The target is an insect (Endopterygota) protein containing a hydroxyacylglutathione hydrolase C-terminal domain. Its binding site runs from a set of largely hydrophobic strands, across neighbouring loops, to the end of a helix.

Target sequence: MLSFLNSHIPNCVIQGATAAFFKGDTLFIAGCGRFFEGTAEQMYSALVEKLGNLPENTRVFCGHEYTLQNLKFAKFVDKNNQDVLKKIEWAEGQRKKGLPTVPSTIGEEKMYNPFMRVTTSVIQNHAECTSPIEAMKTIRKEKDNFVPS

The starting design is an 89-residue minibinder: SYEEVHEVVNLLVEMIQNAEDLSDEEFEQYYQKMLELINEVGKDEDVLEIMKEYVEDLKEVAEPVSPLVAEIADQLIAEIDKKLAEINQ

In silico complex, binder last:
């Protein structure tokens, strides 16, 4: 199943160098799932250390169409990020036509997904910390309470 | 319409994600639903071509995970190609 990573990423099927498929709520385009059975440390390891080190063209498929609501949160925490703004515009176009927003890629996720950007100063400044793990904990808690407009 | 494309993609992604847990009957149900969606597209060449592109991409990704899902994707591609051939006659 995880033939070349040898690591366990909960609810994720990774096959070869070309695709990652997510069961449950681990990763969504522009977001991540809730920490139901894990810690911020475990989620940091899964998203940043493991998924983030896959080849950039690795396609990301998730089972839910949450992309626009996730991008609204991404814009809230990373308001001047042009990749977030461009992805919003693209995703709005897709959804207006009825087309899906999957797949994304690991490379794009690293440009706009705040949970994969917790090592950047922009996200850490928003979270008022200098620890990527504390930033992830903070923004996950913020997203749990976030009401997109 | 493009909504049929979105629905087929969602069903294929579900099949890939859950391949180890689905029965043969459940796979057949997914396949029949996707055939219905292809038939609902009718002869809209632009929608059929876009659907084919997504299904081809998902077939490639499915092969190492589930040969059965990849085979279903092949059968969907064949049905789409049949409709495209009818349009070009």
């Amino acid at each position: 199943m995880l033939s070349f990573l040898n690591s366990h990423i909960p609810n994720c099927v990774i096959q070869g160098a070309t695709a990652a498929f997510f069961k449950g709520d681990t990763l969504f385009i522009a977001g991540c799932g809730r920490f139901f059975e894990g810690t911020a440390e475990q989620m940091y390891s899964a998203l940043v250390e493991k998924l983030g080190n896959l080849p950039e063209n690795t396609r990301v498929f998730c089972g839910h169409e949450y992309t626009l609501q996730n991008l609204k949160f991404a814009k809230f925490v990373d308001k001047n990020n042009q990749d977030v703004l461009k992805k919003i515009e693209w995703a709005e176009g897709q959804r207006k036509k009825g087309l899906p927003t999957v797949p994304s890629t690991i490379g794009e996720e690293k440009m706009y997904n705040p949970f994969m950007r917790v090592t950047t100063s922009v996200i850490q400044n928003h979270a008022e910390c200098t620890s990527p793990i504390e930033a992830m904990k903070t923004i996950r808690k913020e997203k749990d309470n976030f009401v997109p407009s | 319409s493009y909504e049929e494309v979105h629905e087929v993609v969602n069903l294929l992604v579900e099949m890939i994600q859950n391949a180890e847990d689905l029965s043969d009957e459940e796979f057949e149900q997914y396949y029949q639903k996707m055939l219905e969606l292809i038939n609902e597209v009718g002869k809209d060449e632009d929608v059929l071509e876009i659907m084919k592109e997504y299904v081809e991409d998902l077939k490639e990704v499915a092969e190492p995970v589930s040969p059965l899902v990849a085979e279903i994707a092949d059968q969907l591609i064949a049905e789409i190609d049949k409709k495209l051939a009818e349009i070009n006659q």

All structures and outcomes here come from computation, so they are plausible predictions that no experiment has checked.

On the target, Phe21 and Phe61 form an aromatic patch, bordered by Gln15, Lys23 and Arg59. A loop runs from Cys62 to Glu65, and the stretch from Gln94 to Val102 completes the site. The binder lays helix 1 and helix 3 across this surface. Each round makes substitutions in the parent, meaning the best design so far.

Round 1 changes the binder's tyrosine 2 to leucine and glutamate 3 to glycine, and the result is a predicted loss. In the parent, Tyr2 rests against the target's Lys97 and Leu99, while Glu3, at the start of helix 1, grazes Gly98. The variant cannot be placed reliably on the target. Removing the ring may cost packing, and glycine may fray the helix, but the two effects cannot be separated.

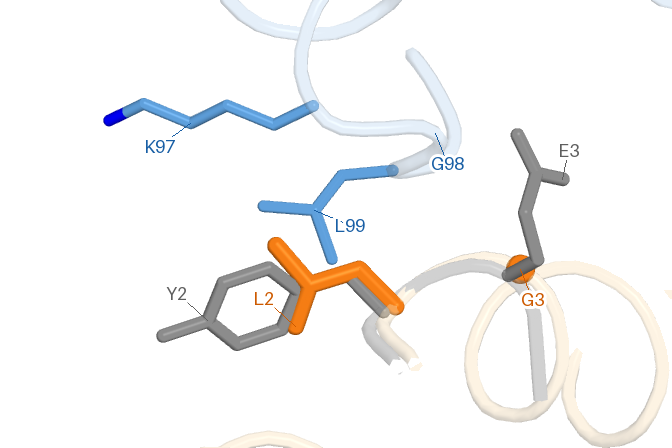
Tyrosine 2 to leucine and glutamate 3 to glycine, with old side chains gray, new ones orange, and the target's Lys97, Gly98 and Leu99 blue. Throughout, dashed lines are the polar contacts of just the one model drawn; only those that persist from model to model count as bonds in the text.

Round 2 changes asparagine 10 to histidine in helix 1 and brings a large predicted gain. Asn10 has no consistent partner, whereas His10 packs against the target's Val102. The larger, flat ring probably reaches surface that asparagine leaves uncovered. This variant becomes the parent.

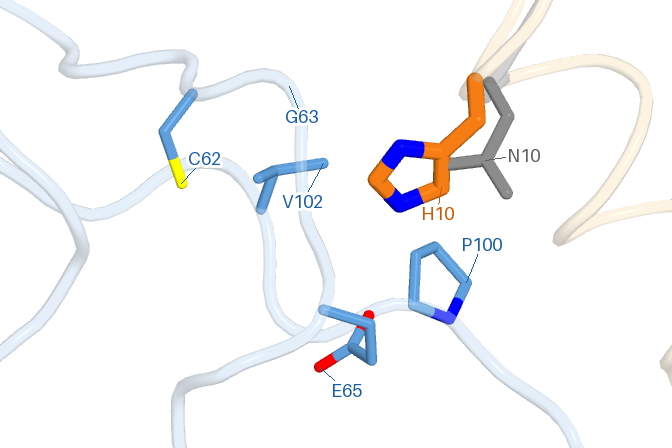
Asparagine 10 to histidine, near the target's Gly63, Glu65, Pro100 and Val102.

In round 3, tyrosine 2 to arginine and tyrosine 54 to leucine together give a large predicted loss. The parent's Tyr2 has a backbone hydrogen bond to the target's Lys97 as well as its packing. Tyr54, in helix 3, hydrogen-bonds to the target's Gln94 and lies against Pro100. Leucine offers neither a hydroxyl nor a ring, which may matter, although the model finds no dependable arrangement for this variant.

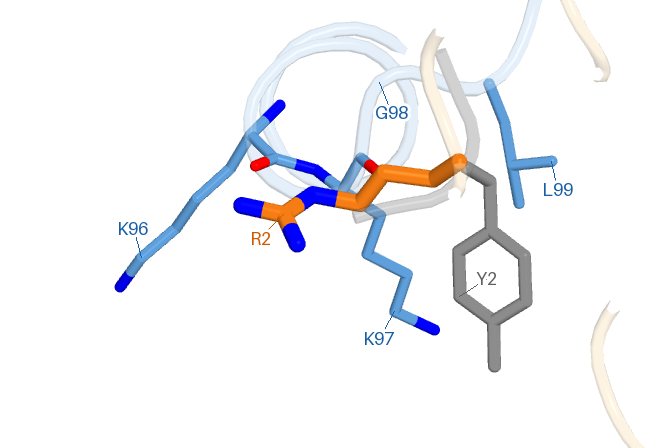
Tyrosine 2 to arginine, overlaid on the parent's pose beside the target's Lys96 to Leu99.

Round 4 pairs valine 9 to isoleucine with asparagine 18 to phenylalanine. The predicted loss is large. Val9 sits against the target's Pro100, but Ile9 only brushes Val102. Further along helix 1, Phe18 packs against the target's Lys23, which Asn18 hardly reaches. Elsewhere, Tyr2 picks up Gly98 but loses its backbone bond to Lys97, His6 leaves Leu99, and His10 leaves Val102. Such scattered changes suggest that the whole helix shifts.

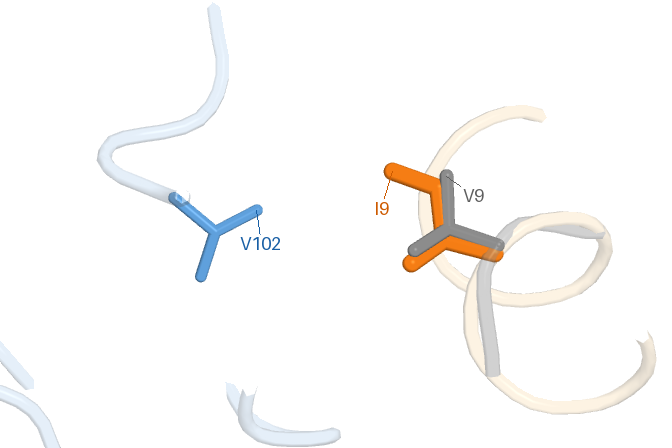
Valine 9 to isoleucine near the target's Val102, with the parent overlaid on the new pose.

Round 5, leucine 58 to isoleucine in helix 3, leaves the prediction essentially unchanged. Leu58 packs against the target's Phe61, while Ile58 only skims it, so a snug fit here seems not to be critical. The parent keeps leucine.

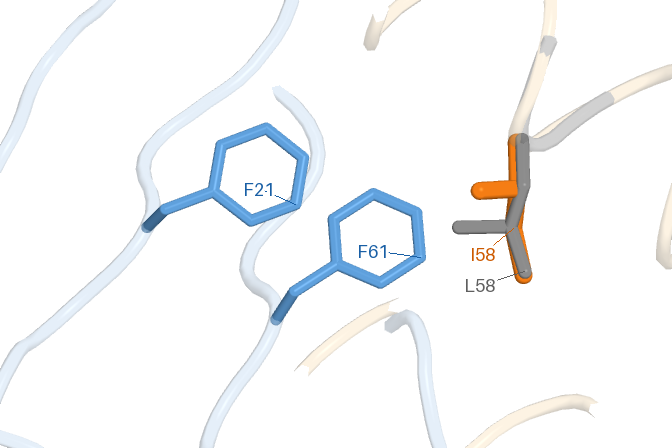
Leucine 58 to isoleucine, with the target's Phe21 and Phe61.

Round 6 changes valine 5 to alanine and glutamine 17 to alanine, both in helix 1, for a large predicted loss. Val5 covers the target's Leu99, and Gln17 lies against Phe22 and hydrogen-bonds to its backbone. Alanine is probably too short for either job, but the variant's position is too uncertain to show which matters more.

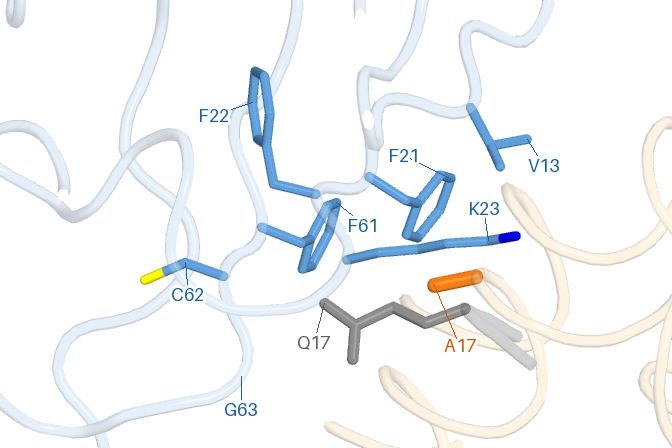
Glutamine 17 to alanine, among the target's Phe21, Phe22, Lys23 and Phe61.

In round 7, tyrosine 2 to alanine and histidine 6 to threonine produce a predicted gain. Ala2 gives up packing against the target's Lys97 but keeps the backbone bond to it and the contact with Leu99. In helix 1, His6 hydrogen-bonds to the target's Glu65 and touches Leu99 and Pro100. Thr6 instead packs against Glu65 and Pro100, and hydrogen-bonds to Arg95 and the backbone of Gly98.

Nearby binder residues respond too: Glu3 forms a salt bridge with Arg95, and His10 moves from Val102 to Gly63 and His64. Smaller side chains may let the helix settle against the target's loops, though neither substitution can take the credit alone. Both are carried into the new parent.

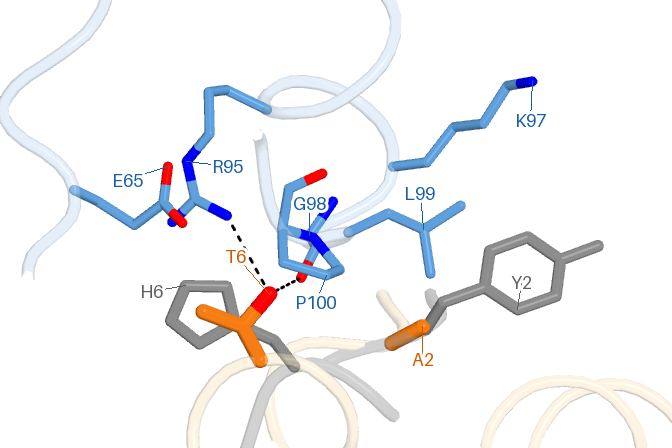
Histidine 6 to threonine and tyrosine 2 to alanine, with the target's Glu65, Arg95 and Lys97 to Pro100.

Round 8 takes alanine 2 to arginine, and a predicted loss follows. Arg2 lies against the target's Gly98 and Leu99, but the backbone bond to Lys97 is gone. A long, positive side chain may be poorly suited to a stretch already rich in lysine and arginine. Notice that changing a side chain can cost a bond made by the main chain.

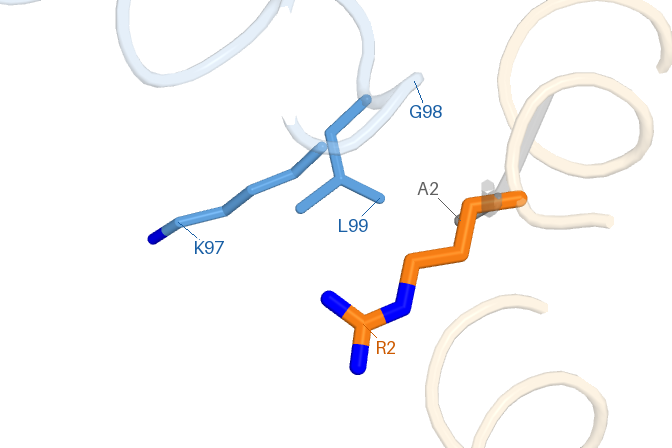
Alanine 2 to arginine, beside the target's Lys97, Gly98 and Leu99.

Round 9 changes valine 13 to isoleucine in helix 1, with no appreciable predicted change. Both side chains pack against the target's Phe61 and Cys62, and isoleucine also reaches Phe21. There appears to be room for the extra carbon, but an added contact need not improve a design. Valine stays.

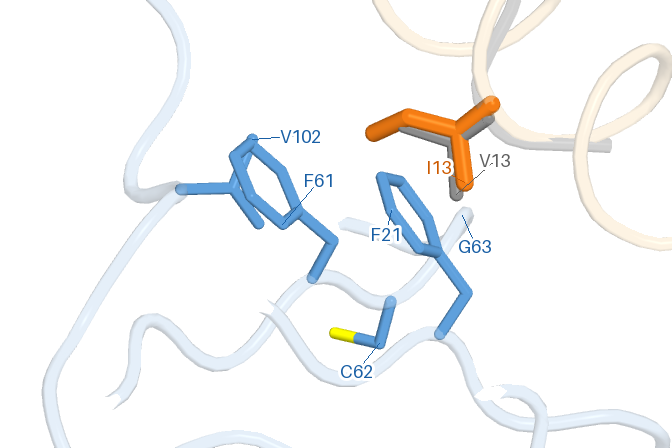
Valine 13 to isoleucine, facing the target's Phe21, Phe61 and Cys62.

Round 10 combines valine 13 to isoleucine with valine 65 to isoleucine, and the prediction stays level. Ile13 behaves as before. In helix 3, Ile65 keeps valine's contact with the target's Gln15 and adds Phe21. That ring may already be adequately covered, and neither substitution is kept.

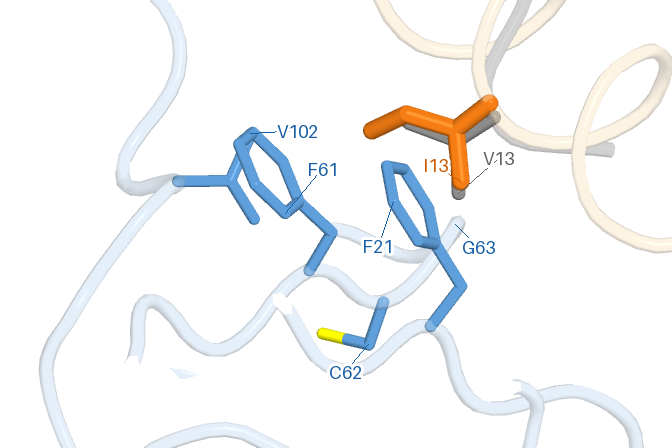
Valine 13 to isoleucine in the double variant, with the target's Phe21, Phe61, Cys62 and Val102.

In round 11, alanine 2 to valine and isoleucine 16 to lysine lead to a large predicted loss. The parent's Ala2 sits at the target's Lys97 and Leu99, and Ile16, in helix 1, rests on Phe21. No trustworthy complex emerges for the variant. Lysine would bring a charge into a hydrophobic contact, and branched valine might disturb the backbone bond, so either could be responsible.

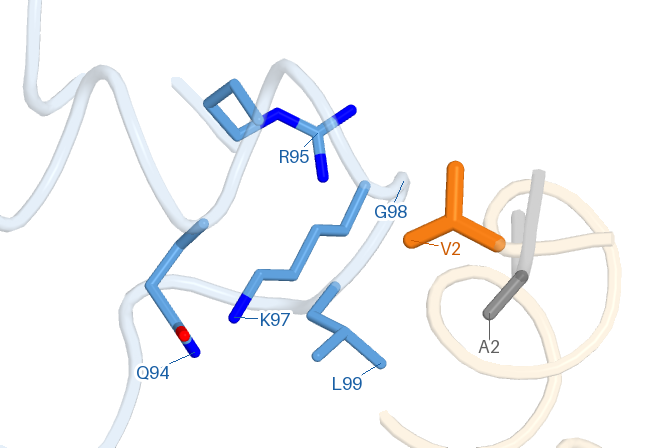
Alanine 2 to valine, overlaid on the parent's pose near the target's Arg95, Lys97, Gly98 and Leu99.

Round 12 changes isoleucine 16 to glutamine and leucine 58 to valine, giving a predicted loss. Gln16 still touches the target's Phe21 and adds a hydrogen bond to Gln15, and Val58 still meets Phe61. The binder's Gln17 gains contact with Lys23 and its Glu60 a salt bridge with Arg59, while Val9 comes away from Pro100. One reading is that new polar contacts, which compete with water, do not repay poorer hydrophobic packing.

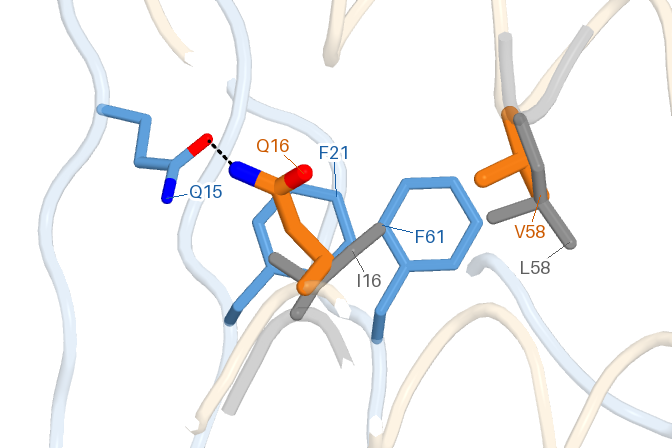
Isoleucine 16 to glutamine and leucine 58 to valine, with the target's Gln15, Phe21 and Phe61.

Round 13 makes the substitutions glutamate 3 to aspartate and threonine 6 to phenylalanine. A large predicted loss results. The shorter Asp3 loses the salt bridge to the target's Arg95 and only grazes Gly98. Phe6 packs against Glu65, Arg95 and Pro100, but lacks threonine's hydrogen bonds. The binder's His10 also loses its packing against Gly63 and His64 and its hydrogen bond to Glu65. Together, the substitutions appear to dismantle the polar network around the start of helix 1.

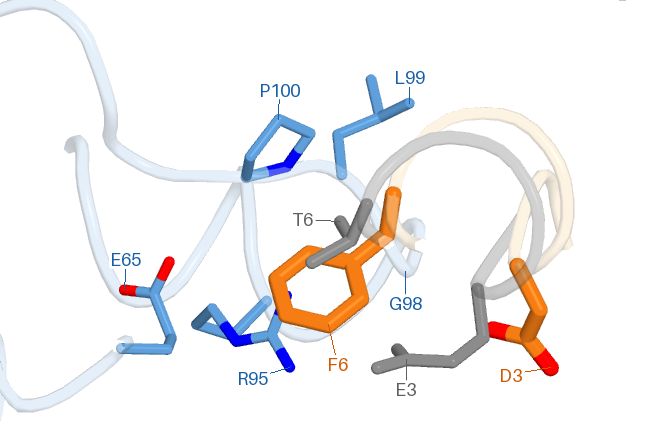
Threonine 6 to phenylalanine and glutamate 3 to aspartate, near the target's Glu65, Arg95, Gly98 and Pro100.

In round 14, glutamine 17 to methionine and aspartate 57 to tyrosine amount to a predicted loss. Met17 keeps contact with the target's Phe21 and Phe22 and gains packing and a backbone hydrogen bond with Lys23, but loses the bond to Phe22. In helix 3, Tyr57 trades the salt bridge with the target's Arg59 for a hydrogen bond, and packs against Arg59, Phe61 and Pro103. The binder's Val13 slips off Cys62. With so much exchanged, the contacts do not clearly explain the result.

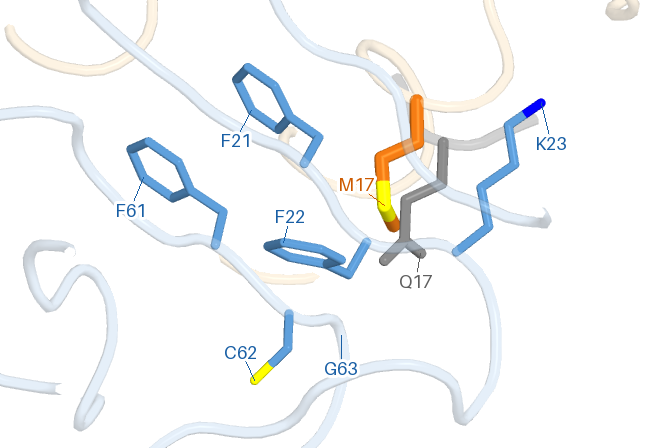
Glutamine 17 to methionine, beside the target's Phe21, Phe22, Lys23 and Cys62.

Round 15 changes glutamine 17 to alanine and valine 65 to isoleucine, and is predicted to be neutral. Ala17 lets go of the target's Phe22, hydrogen bond included, but touches Phe21 and Lys23. Ile65 again adds Phe21. Gln17 thus looks dispensable here, which points to the removal of Val5 as the likelier problem in round 6. That remains an inference, since the parent differs and Ile65 could be compensating. The parent is retained.

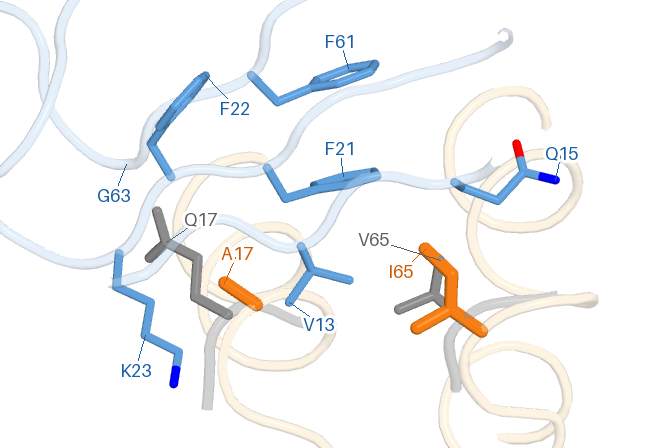
Glutamine 17 to alanine and valine 65 to isoleucine, with the target's Gln15, Phe21, Phe22 and Lys23.

Round 16, aspartate 57 to methionine, yields neither a predicted gain nor a loss. The salt bridge to the target's Arg59 gives way to packing against Phe61 and Pro103, apparently an even trade. Aspartate remains in the parent.

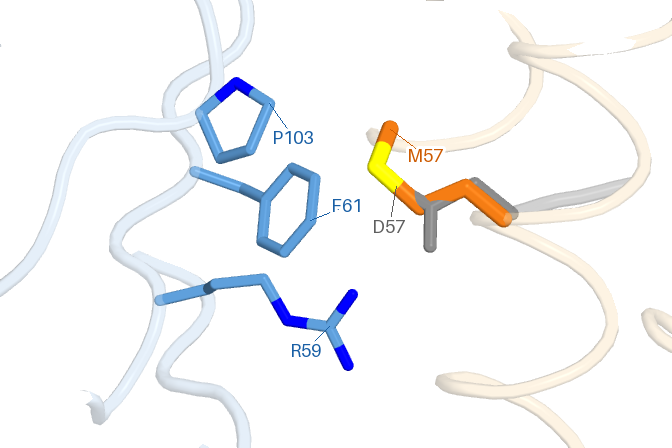
Aspartate 57 to methionine, with the target's Arg59, Phe61 and Pro103.

Round 17 changes valine 65 to isoleucine alone, and the prediction holds steady. Ile65 extends from the target's Gln15 to Ile14, Gly16 and Phe21, and the binder's Leu58 now also meets Phe21. As in the paired rounds, the broader contact brings no evident benefit, and the substitution is not kept.

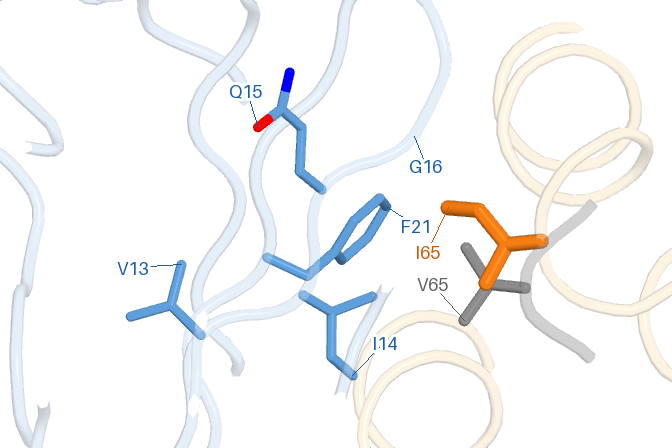
Valine 65 to isoleucine, along the target's Val13 to Gly16 and Phe21.

The best design overall is the one made in round 7. It carries tyrosine 2 to alanine, histidine 6 to threonine and asparagine 10 to histidine. It represents a large predicted gain over the start, and its interface is modelled with confidence.

Final sequence: SAEEVTEVVHLLVEMIQNAEDLSDEEFEQYYQKMLELINEVGKDEDVLEIMKEYVEDLKEVAEPVSPLVAEIADQLIAEIDKKLAEINQ

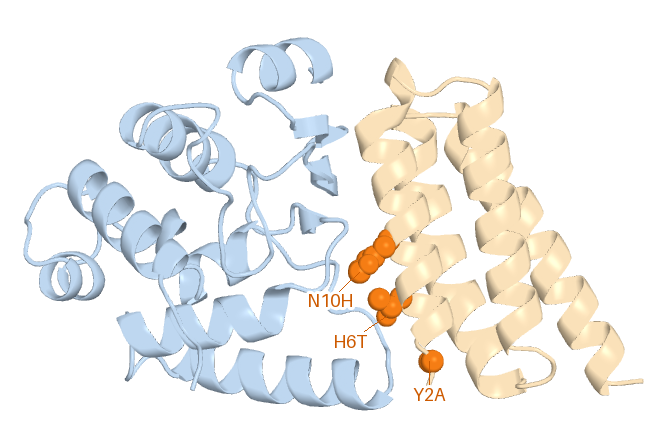
The final complex, with the target pale blue, the binder pale orange, and side chains that differ from the start as orange spheres.

For this target, the predictions favor a helix 1 whose first turns fit closely against the loops. Histidine at binder position 10 is the clearest single improvement, and in the final design it hydrogen-bonds to the target's Glu65 and the backbone of Gly63. A small residue at position 2 and threonine at position 6 are favored as a pair, bonding to the target's Arg95 and the backbone of Lys97 and Gly98, with glutamate at position 3 long enough to reach Arg95.

Hydrophobic contacts support this network. The binder's Val5 covers Leu99, its Val9 and Tyr54 cover Pro100, and its Val13, Ile16, Leu58 and Val61 cover the aromatic patch, although most of these are never tested singly. Isoleucine at positions 13, 58 or 65, methionine at 57, and alanine at 17 alongside Ile65 are tolerated without predicted benefit.

The predictions argue against arginine at position 2. On the weaker evidence of paired substitutions, they also disfavor extra bulk at positions 6 and 9, shorter side chains at 3, 5 and 54, and polar or charged residues at 16.